The starting design was an antibody Fv directed at an ankyrin repeat domain-containing protein from Paenibacillus.

Target: MCWGWTALHQAVDLSIDGTLQTGGSPGEEPVDILEYLLDRGADVHITDSKGSSPIDVAMSYKSEKIVQFLQEYRPVQPD

Starting design: VH: QVQLQQSGPDVVRPGVSVKISCKGSGYNFTDHYMHWVKQSHAKSLEWIGVIVPKNNRTKYNQKFKGKAAITVDKSSSTAYLELARLTSEDSAIYYCASGEYGQSFEYWGQGTSVTVSS VL: DIVLTQSPATLSVTPGDSVSLSCRASQTIYNYLHWYQQKSHESPRLLIKYASTLESGIPSRFSGSGSGTDFTLSINSVETEDFGMYFCQQDYEYPFTFGAGTKLELK

Predicted structure:
Amino acid sequence: MCWGWTALHQAVDLSIDGTLQTGGSPGEEPVDILEYLLDRGADVHITDSKGSSPIDVAMSYKSEKIVQFLQEYRPVQPD
Amino acid sequence: QVQLQQSGPDVVRPGVSVKISCKGSGYNFTDHYMHWVKQSHAKSLEWIGVIVPKNNRTKYNQKFKGKAAITVDKSSSTAYLELARLTSEDSAIYYCASGEYGQSFEYWGQGTSVTVSS
Amino acid sequence: DIVLTQSPATLSVTPGDSVSLSCRASQTIYNYLHWYQQKSHESPRLLIKYASTLESGIPSRFSGSGSGTDFTLSINSVETEDFGMYFCQQDYEYPFTFGAGTKLELK
Repeated sequence: MCWGWTALHQAVDLSIDGTLQTGGSPGEEPVDILEYLLDRGADVHITDSKGSSPIDVAMSYKSEKIVQFLQEYRPVQPD
Repeated sequence: QVQLQQSGPDVVRPGVSVKISCKGSGYNFTDHYMHWVKQSHAKSLEWIGVIVPKNNRTKYNQKFKGKAAITVDKSSSTAYLELARLTSEDSAIYYCASGEYGQSFEYWGQGTSVTVSS
Repeated sequence: DIVLTQSPATLSVTPGDSVSLSCRASQTIYNYLHWYQQKSHESPRLLIKYASTLESGIPSRFSGSGSGTDFTLSINSVETEDFGMYFCQQDYEYPFTFGAGTKLELK
């Protein structure tokens, strides 16, 4: 496994592909694991060995929900 | 019809505290972060901080730590900005602003003028 | 803190002119740059989000471009209702910051 995927890359893939494999529709992709990782400092812009970010993975699936979530979500951490 | 309705203007003496309200309607209040922005003389805009209504987490601009306190009342869909120990430097218009997923200011309140007068 | 530098400070134009407003960030902010209009005695109004996405209800004569550190708001054929202040804002990292604004005024 030499792709350089972060946990966030994997979570994006599983959220979208898991929805498709279970017969779910666009807009039903869960964000809870993505929120968890982002709250803990995951970076949406880190690229894999092919230059793909977690956002690029979501774009390749054409998941508007996950692209919007990754782009827009800003965690607020306790001080 | 998203609306952020702010409380009316305040004229106060130095050293007093003021609490500004911002009531949100036309959207799910807990799905959006609530931000506060100060606009002082000559068009200057400064981000004060943010609250996440779901869990009451806050983040403040360092410049406003000790000056500003942001709270929410989820049952009334209302956010509050409290400003402590006011000085003339606190005279400004204060806006609440909201956006989905915690960023970009898609919706703005009408502004609340605070004037600190000796 | 990320500094946003807007230029020019004032832009005097005649209705029908096309104009460009500049916003430069002190470090890369990718596309996390938003544009607001503020008319006299009004709240700011979101025009463009994420550098280039036109907000719903905003006239198509407004457009945004750029990424990284250099961003541009363009108004094709300025109308009289467009006069006012224009601010850029970043939400790449806390604290969120605004530029000082560009005033668009009648020549």

Binder residues are marked HC (heavy chain) or LC (light chain) and numbered sequentially along each chain; unmarked residues are the target's. The Fv sat across the end of a target helix and the tail that follows it. Both chains converged on Arg74, while HC CDR2 followed the tail from Val76 to Asp79 and LC CDR1 reached His45. All structures and edit outcomes were inferred by computation, not measured.

## Mutant 1: HC 59

HC Lys59→Tyr replaced a CDR2 residue that formed a salt bridge with Asp79. The edit was predicted to be harmless but brought no gain, so it was not kept. The tyrosine only grazed Val76, suggesting that the salt bridge was dispensable in this pose.

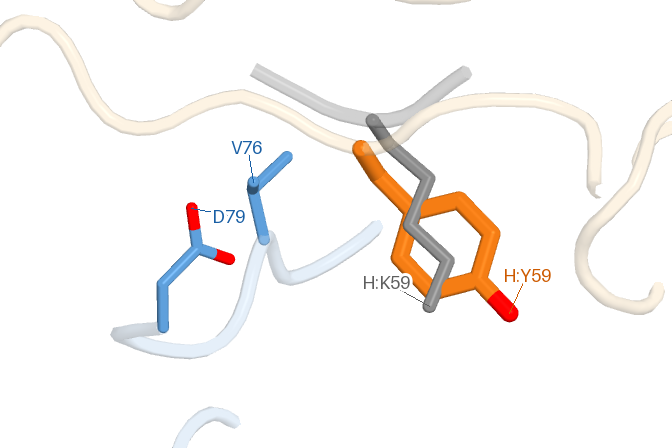
HC Lys59→Tyr near Val76 and Asp79, with the old side chain gray, the new one orange and target residues blue. These views use one predicted model apiece and draw its polar contacts as dashes; the text counts only contacts that most of the models share.

## Mutant 2: HC 59 and 102

HC Lys59→Tyr, again removing the Asp79 partner, was paired with HC Gly102→Asn at a CDR3 position with no steady target contact. This mutant ranked worse than the starting design and could not be placed reliably. Since the tyrosine alone was tolerated, the asparagine probably fitted poorly in this particular combination.

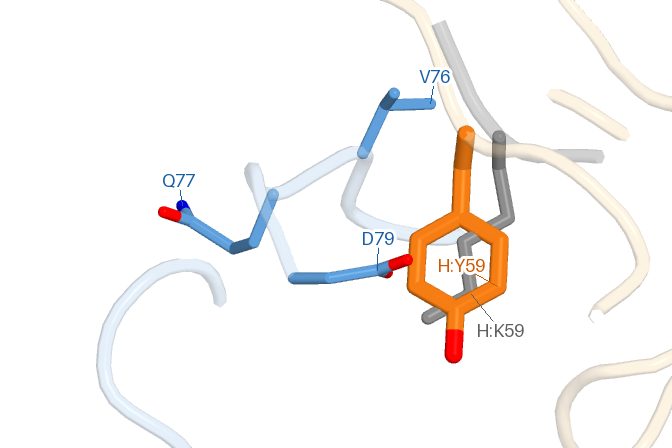
HC Lys59→Tyr beside Val76, Gln77 and Asp79.

## Mutant 3: HC 103 and LC 92

HC Gln103→Asn shortened a side chain resting on Arg74, and LC Tyr92→Lys replaced a ring that brushed His45 and Arg74. The pair ranked better and became the best design so far. The asparagine still lay against Arg74, while the lysine only skimmed it. LC Asp91, already hydrogen-bonded to Arg74 through its backbone, now also formed a salt bridge with it. The arginine may have settled more snugly, though neither edit could be credited alone.

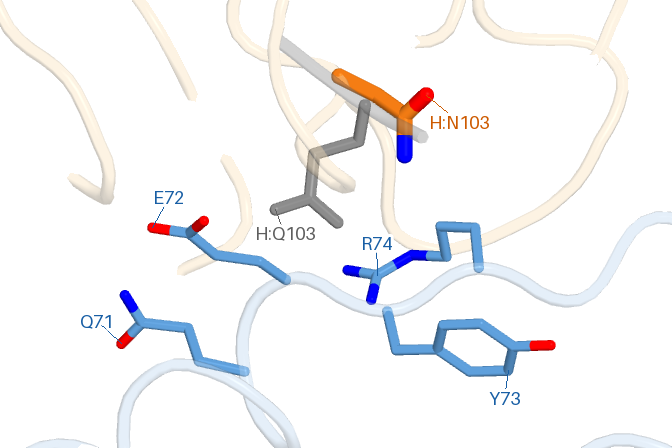
HC Gln103→Asn with target residues Gln71 to Arg74.

## Mutant 4: LC 32

LC Tyr32→Glu changed a CDR1 residue that hydrogen-bonded to His45 and lay against His45, Gln71 and Arg74. It ranked lower than the best design so far. Glutamate kept a hydrogen bond to His45 and made a salt bridge with Arg74, but apparently this could not replace the ring's broad packing surface.

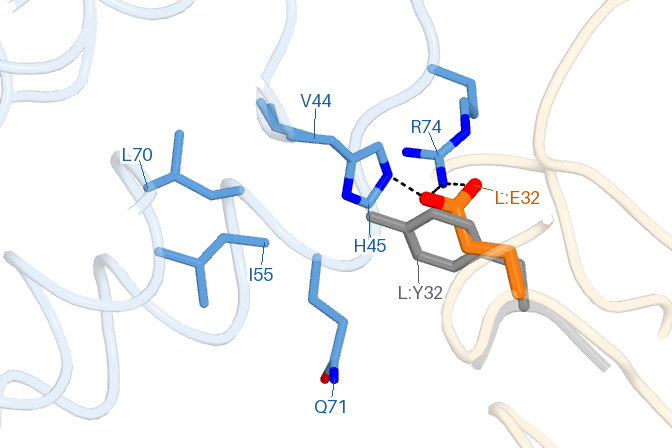
LC Tyr32→Glu among His45, Gln71 and Arg74.

## Mutant 5: LC 32

LC Tyr32→Arg put the opposite charge into the same space between His45, Gln71 and Arg74. The edit was predicted to destabilize the complex. The new arginine hydrogen-bonded to the backbone of Gln71 and Glu72, but it pressed a positive charge against Arg74, and the LC Asp91 salt bridge disappeared. Repulsion probably compounded the loss of the ring.

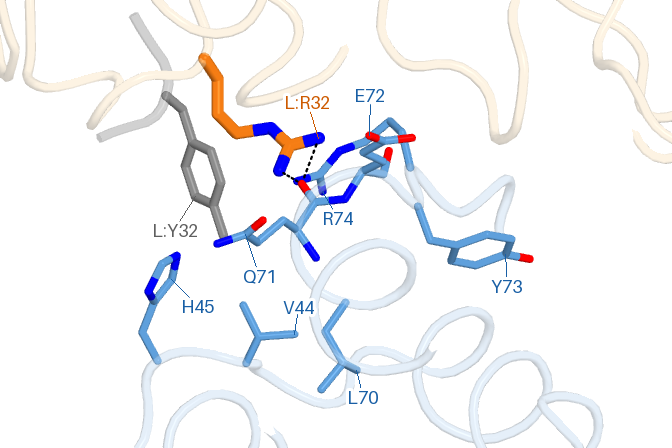
LC Tyr32→Arg near Gln71, Glu72 and Arg74.

## Mutant 6: HC 101, LC 32 and 50

Three tyrosines changed together: HC Tyr101→Ala against Phe69, Glu72 and Tyr73; LC Tyr32→His against His45, Gln71 and Arg74; and LC Tyr50→Trp against Gln71 and Glu72. The mutant ranked worse. Tryptophan kept both neighbors, but alanine reached only Glu72, and histidine hydrogen-bonded to His45 and Arg74 without the former packing. Reduced aromatic coverage was a plausible cause.

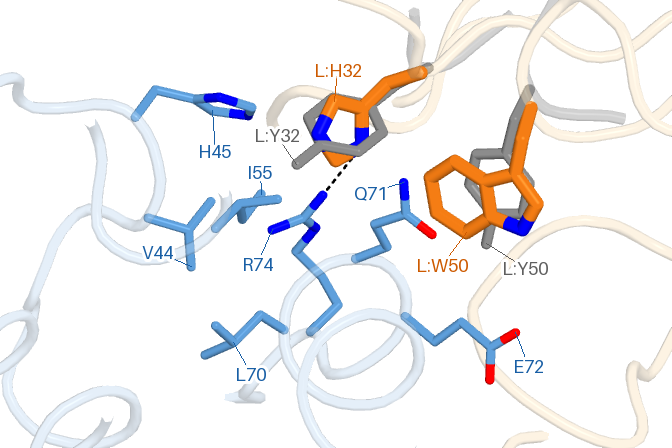
LC Tyr32→His and LC Tyr50→Trp around His45, Gln71, Glu72 and Arg74.

## Mutant 7: LC 50 and 94

LC Tyr50→Phe removed the hydroxyl from the ring on Gln71 and Glu72, while LC Tyr94→Asn replaced a hydrogen-bond partner of the Pro75 backbone. Together they were expected to hurt. Phenylalanine packed as before, but asparagine made no lasting contact. HC Tyr101 gained a backbone hydrogen bond with Arg74 yet left Glu72, and LC Tyr32 left Gln71, suggesting a looser fit overall.

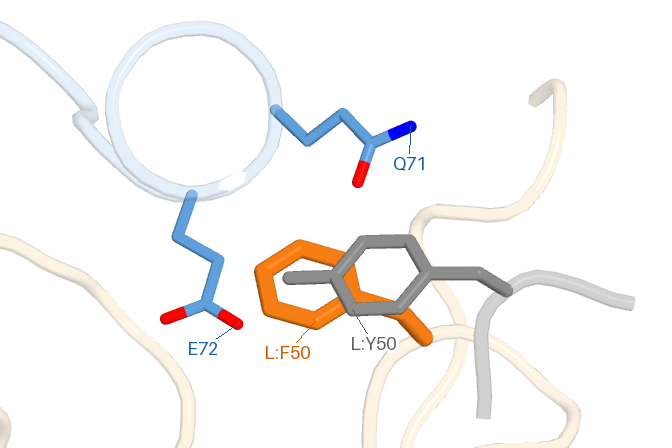
LC Tyr50→Phe beside Gln71 and Glu72.

## Mutant 8: LC 30

LC Tyr30→Leu exchanged a ring resting on His45 for a branched aliphatic group. The prediction was that this would be harmful. Leucine scarcely reached His45, and HC Arg57 came close to the like-charged Arg40. Either change might have mattered in this pose.

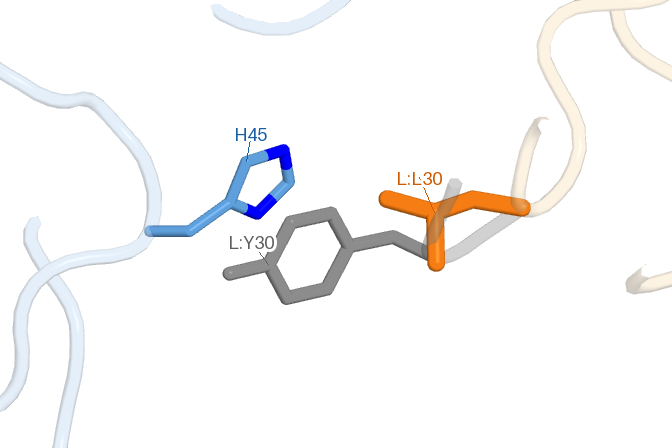
LC Tyr30→Leu next to His45.

## Mutant 9: HC 57 and 101, LC 91

HC Arg57→Tyr altered a contact with Val76 and Pro78, HC Tyr101→Ile took the ring off Phe69, Glu72 and Tyr73, and LC Asp91→Trp removed the acid paired with Arg74. This combination ranked far lower, with no trustworthy pose. Swapping the arginine's counter-charge for a bulky ring may have been costly, but the three effects could not be separated.

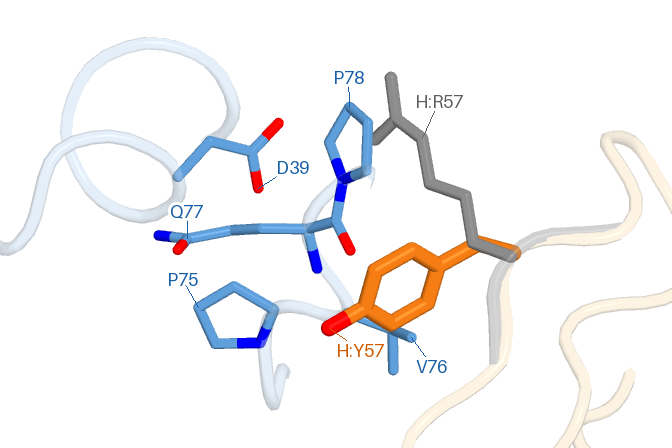
HC Arg57→Tyr, laid onto the earlier design's pose, near Val76 and Pro78.

## Mutant 10: LC 94

LC Tyr94→Trp enlarged the CDR3 residue that hydrogen-bonded to the Pro75 backbone. The ranking stayed about level, and the edit was not kept. Tryptophan gave up that bond but leaned on Arg74 and Val76, while HC Arg57 gained a hydrogen bond to the Val76 backbone. Gains and losses seemed to cancel.

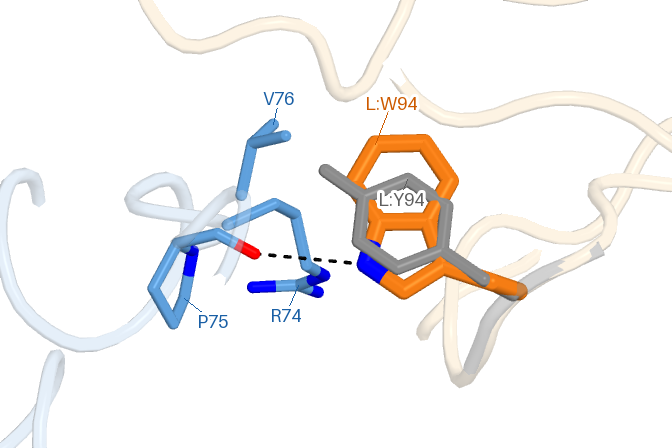
LC Tyr94→Trp alongside Arg74, Pro75 and Val76.

## Mutant 11: HC 33 and LC 30

HC Tyr33→Ile replaced a CDR1 residue that hydrogen-bonded to the Arg74 backbone and lay against Arg74 and Val76. With it came LC Tyr30→Phe, beside His45. The pair ranked worse. Phenylalanine stayed on His45, whereas isoleucine lost steady contact with the target. LC Tyr32 gained a hydrogen bond to Arg74, but the LC Asp91 salt bridge vanished. A weakened hold on Arg74 was the likeliest explanation.

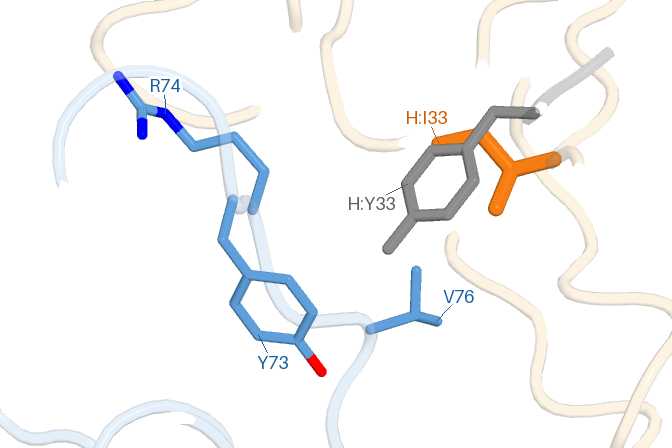
HC Tyr33→Ile near Tyr73, Arg74 and Val76.

## Mutant 12: LC 30, 91 and 96

LC Tyr30→Leu, at His45, joined LC Asp91→Trp, at the Arg74 salt bridge, and LC Phe96→Glu, in slight contact with Arg74. The set was predicted to destabilize the complex, and its placement was uncertain. The leucine had already ranked lower alone, and an acid at LC 96 apparently did not make up for the other changes.

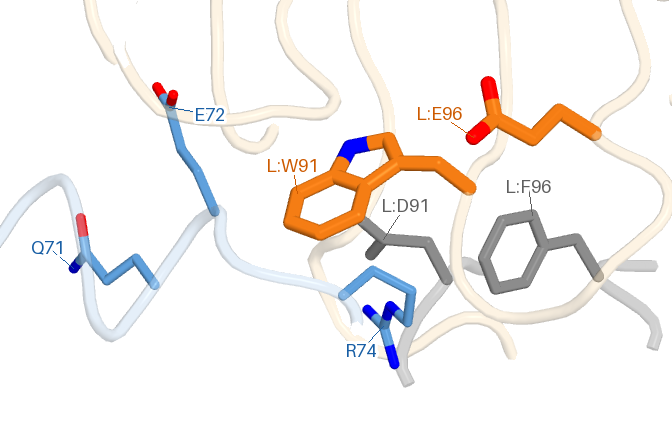
LC Asp91→Trp and LC Phe96→Glu near Gln71, Glu72 and Arg74.

## Mutant 13: HC 33, LC 31 and 50

HC Tyr33→Phe removed the hydroxyl from a partner of the Arg74 backbone, LC Asn31→Lys changed a residue grazing Gln71, and LC Tyr50→Glu replaced the ring on Gln71 and Glu72. The mutant ranked far worse and had no dependable pose. A lost hydrogen bond and an acid facing Glu72 were both plausible causes, though neither was tested alone.

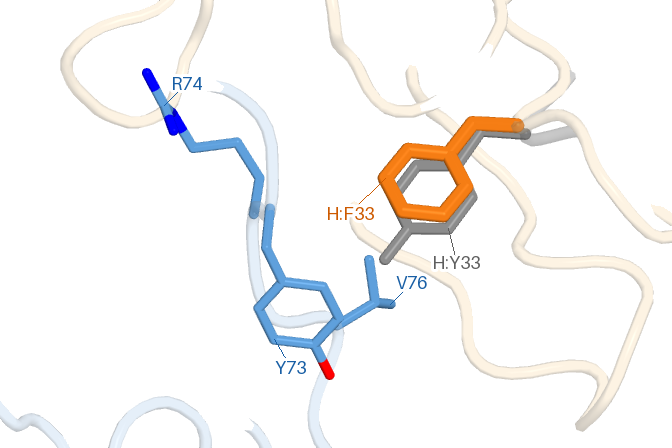
HC Tyr33→Phe, laid onto the earlier design's pose, near Arg74 and Val76.

## Mutant 14: HC 103 and LC 31

HC Asn103→Gln restored the original residue against Arg74, and LC Asn31→Asp added a charge at the light contact with Gln71. These edits were expected to hurt. Glutamine still rested on Arg74 and aspartate gained a hydrogen bond to Gln71, so the contacts did not explain the decline.

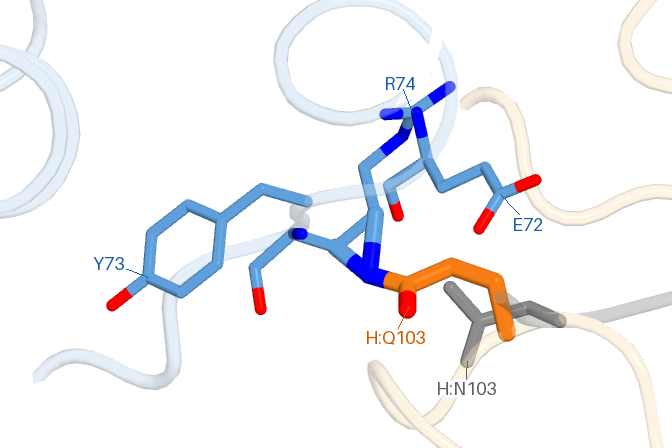
HC Asn103→Gln beside Glu72, Tyr73 and Arg74.

## Mutant 15: HC 50 and 57, LC 30

HC Val50→Pro changed a marginal contact with Val76, HC Arg57→Ser shortened the side chain on Val76 and Pro78, and LC Tyr30→Pro removed the ring on His45. The result ranked far lower, and no convincing pose emerged. Proline restricts the backbone and lacks an amide hydrogen, so two of them may have distorted the binding loops while serine gave up packing surface.

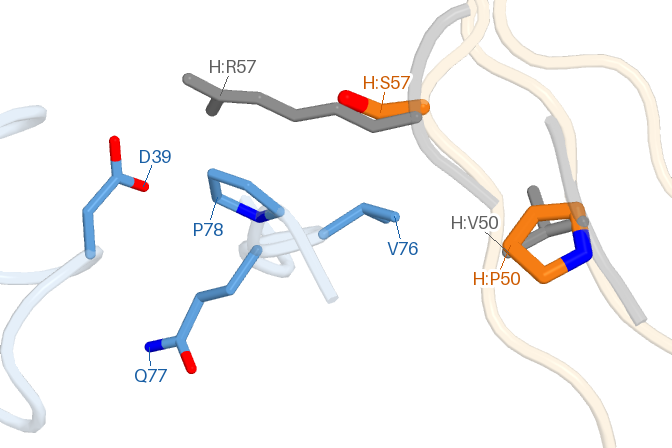
HC Arg57→Ser and HC Val50→Pro, laid onto the earlier design's pose, near Val76 and Pro78.

## Mutant 16: HC 58 and 102, LC 30

HC Thr58→Leu and HC Gly102→Asn changed residues that only brushed Val76 and Glu72, respectively, while LC Tyr30→Phe altered the ring on His45. The mutant ranked far higher and became the best design so far.

The pose shifted. HC Leu58 formed a backbone-to-backbone hydrogen bond with Asp79, and HC Asn102 settled against Arg74. HC Val50 closed onto Val76, and HC Lys54 and HC Lys59 gained salt bridges with Glu35 and Asp79, respectively. Meanwhile LC Phe30 lost steady target contact, LC Tyr32 lost its His45 hydrogen bond, HC Arg57 left Val76 and HC Tyr101 left Glu72. The benefit probably came from this reseating as a whole: two of the edits had appeared in lower-ranking mutants, and the leucine was never tested alone.

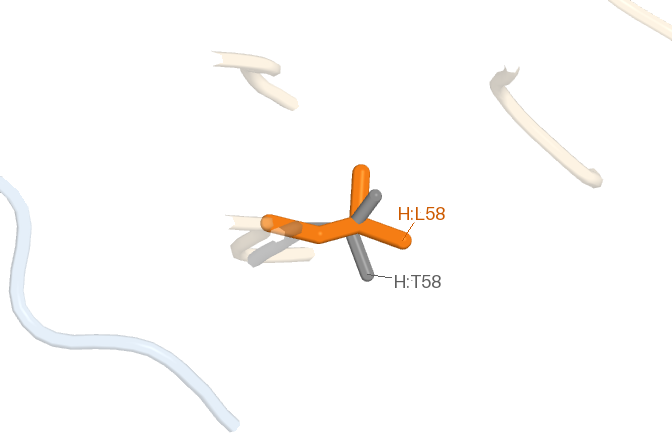
HC Thr58→Leu, with the old binder laid onto the new pose and no target residue close enough to be drawn.

## Mutant 17: HC 100

HC Glu100→Phe replaced a CDR3 acid that had no steady target contact. The edit was predicted to stabilize the complex further and was kept. The ring lay against Lys65, Gln68 and Phe69, probably covering nonpolar helix surface that suited glutamate poorly. HC Asp31 gained a salt bridge with Lys65, HC Asn102 hydrogen-bonded to Glu72, and HC Arg57 returned to Val76. In exchange, HC Arg57 lost a salt bridge with Asp39, and HC Tyr101 drew away from Glu35 and Tyr73.

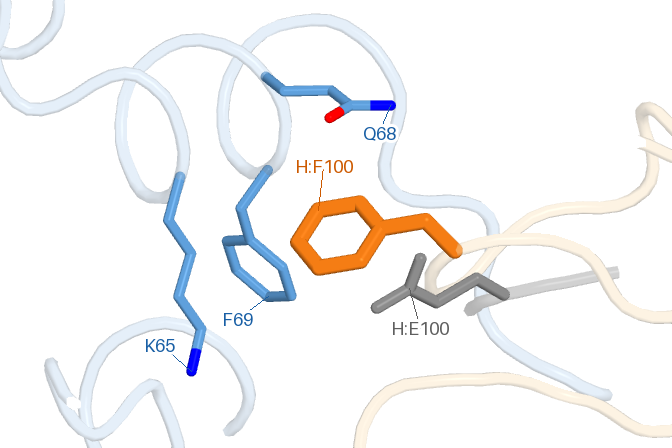
HC Glu100→Phe with Lys65, Gln68 and Phe69.

## What the target wants

Mutant 17 was the best overall, ranking far above the start with a confidently predicted interface. It carried HC Thr58→Leu, HC Glu100→Phe, HC Gly102→Asn, HC Gln103→Asn, LC Tyr30→Phe and LC Tyr92→Lys.

Final design: VH: QVQLQQSGPDVVRPGVSVKISCKGSGYNFTDHYMHWVKQSHAKSLEWIGVIVPKNNRLKYNQKFKGKAAITVDKSSSTAYLELARLTSEDSAIYYCASGFYNNSFEYWGQGTSVTVSS VL: DIVLTQSPATLSVTPGDSVSLSCRASQTIFNYLHWYQQKSHESPRLLIKYASTLESGIPSRFSGSGSGTDFTLSINSVETEDFGMYFCQQDKEYPFTFGAGTKLELK

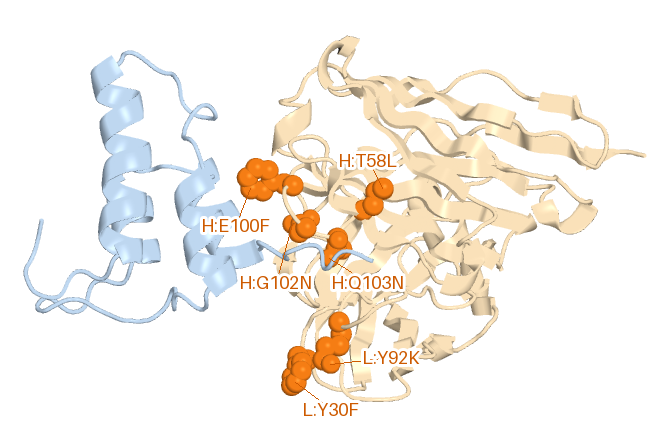
The final complex, with the target pale blue, the binder pale orange and side chains that differ from the start as orange spheres.

The predictions favored enclosing Arg74 with tyrosines at HC 33 and LC 32, an acid at LC 91 and, in the final pose, asparagine at HC 102. On the neighboring helix, they favored aromatic rings at HC 100 and HC 101 over Phe69 and at LC 50 against Glu72. Along the tail, HC Val50, HC Val52 and HC Arg57 covered Val76, backbone hydrogen bonds held Gln77 and Asp79, and LC 94 accepted either tyrosine or tryptophan.

Complementary charges lined the rim: HC Asp31 with Lys65, HC Lys54 with Asp32 and Glu35, LC Lys49 with Glu72, and HC Lys59 with Asp79, though that last pair was dispensable in the starting pose. Contact with His45 was not needed in the final one.

The predictions disfavored either charge at LC 32, even when it added polar bonds. Combinations that replaced HC Tyr33, HC Tyr101 or LC Asp91, or put prolines into the binding loops, also ranked lower.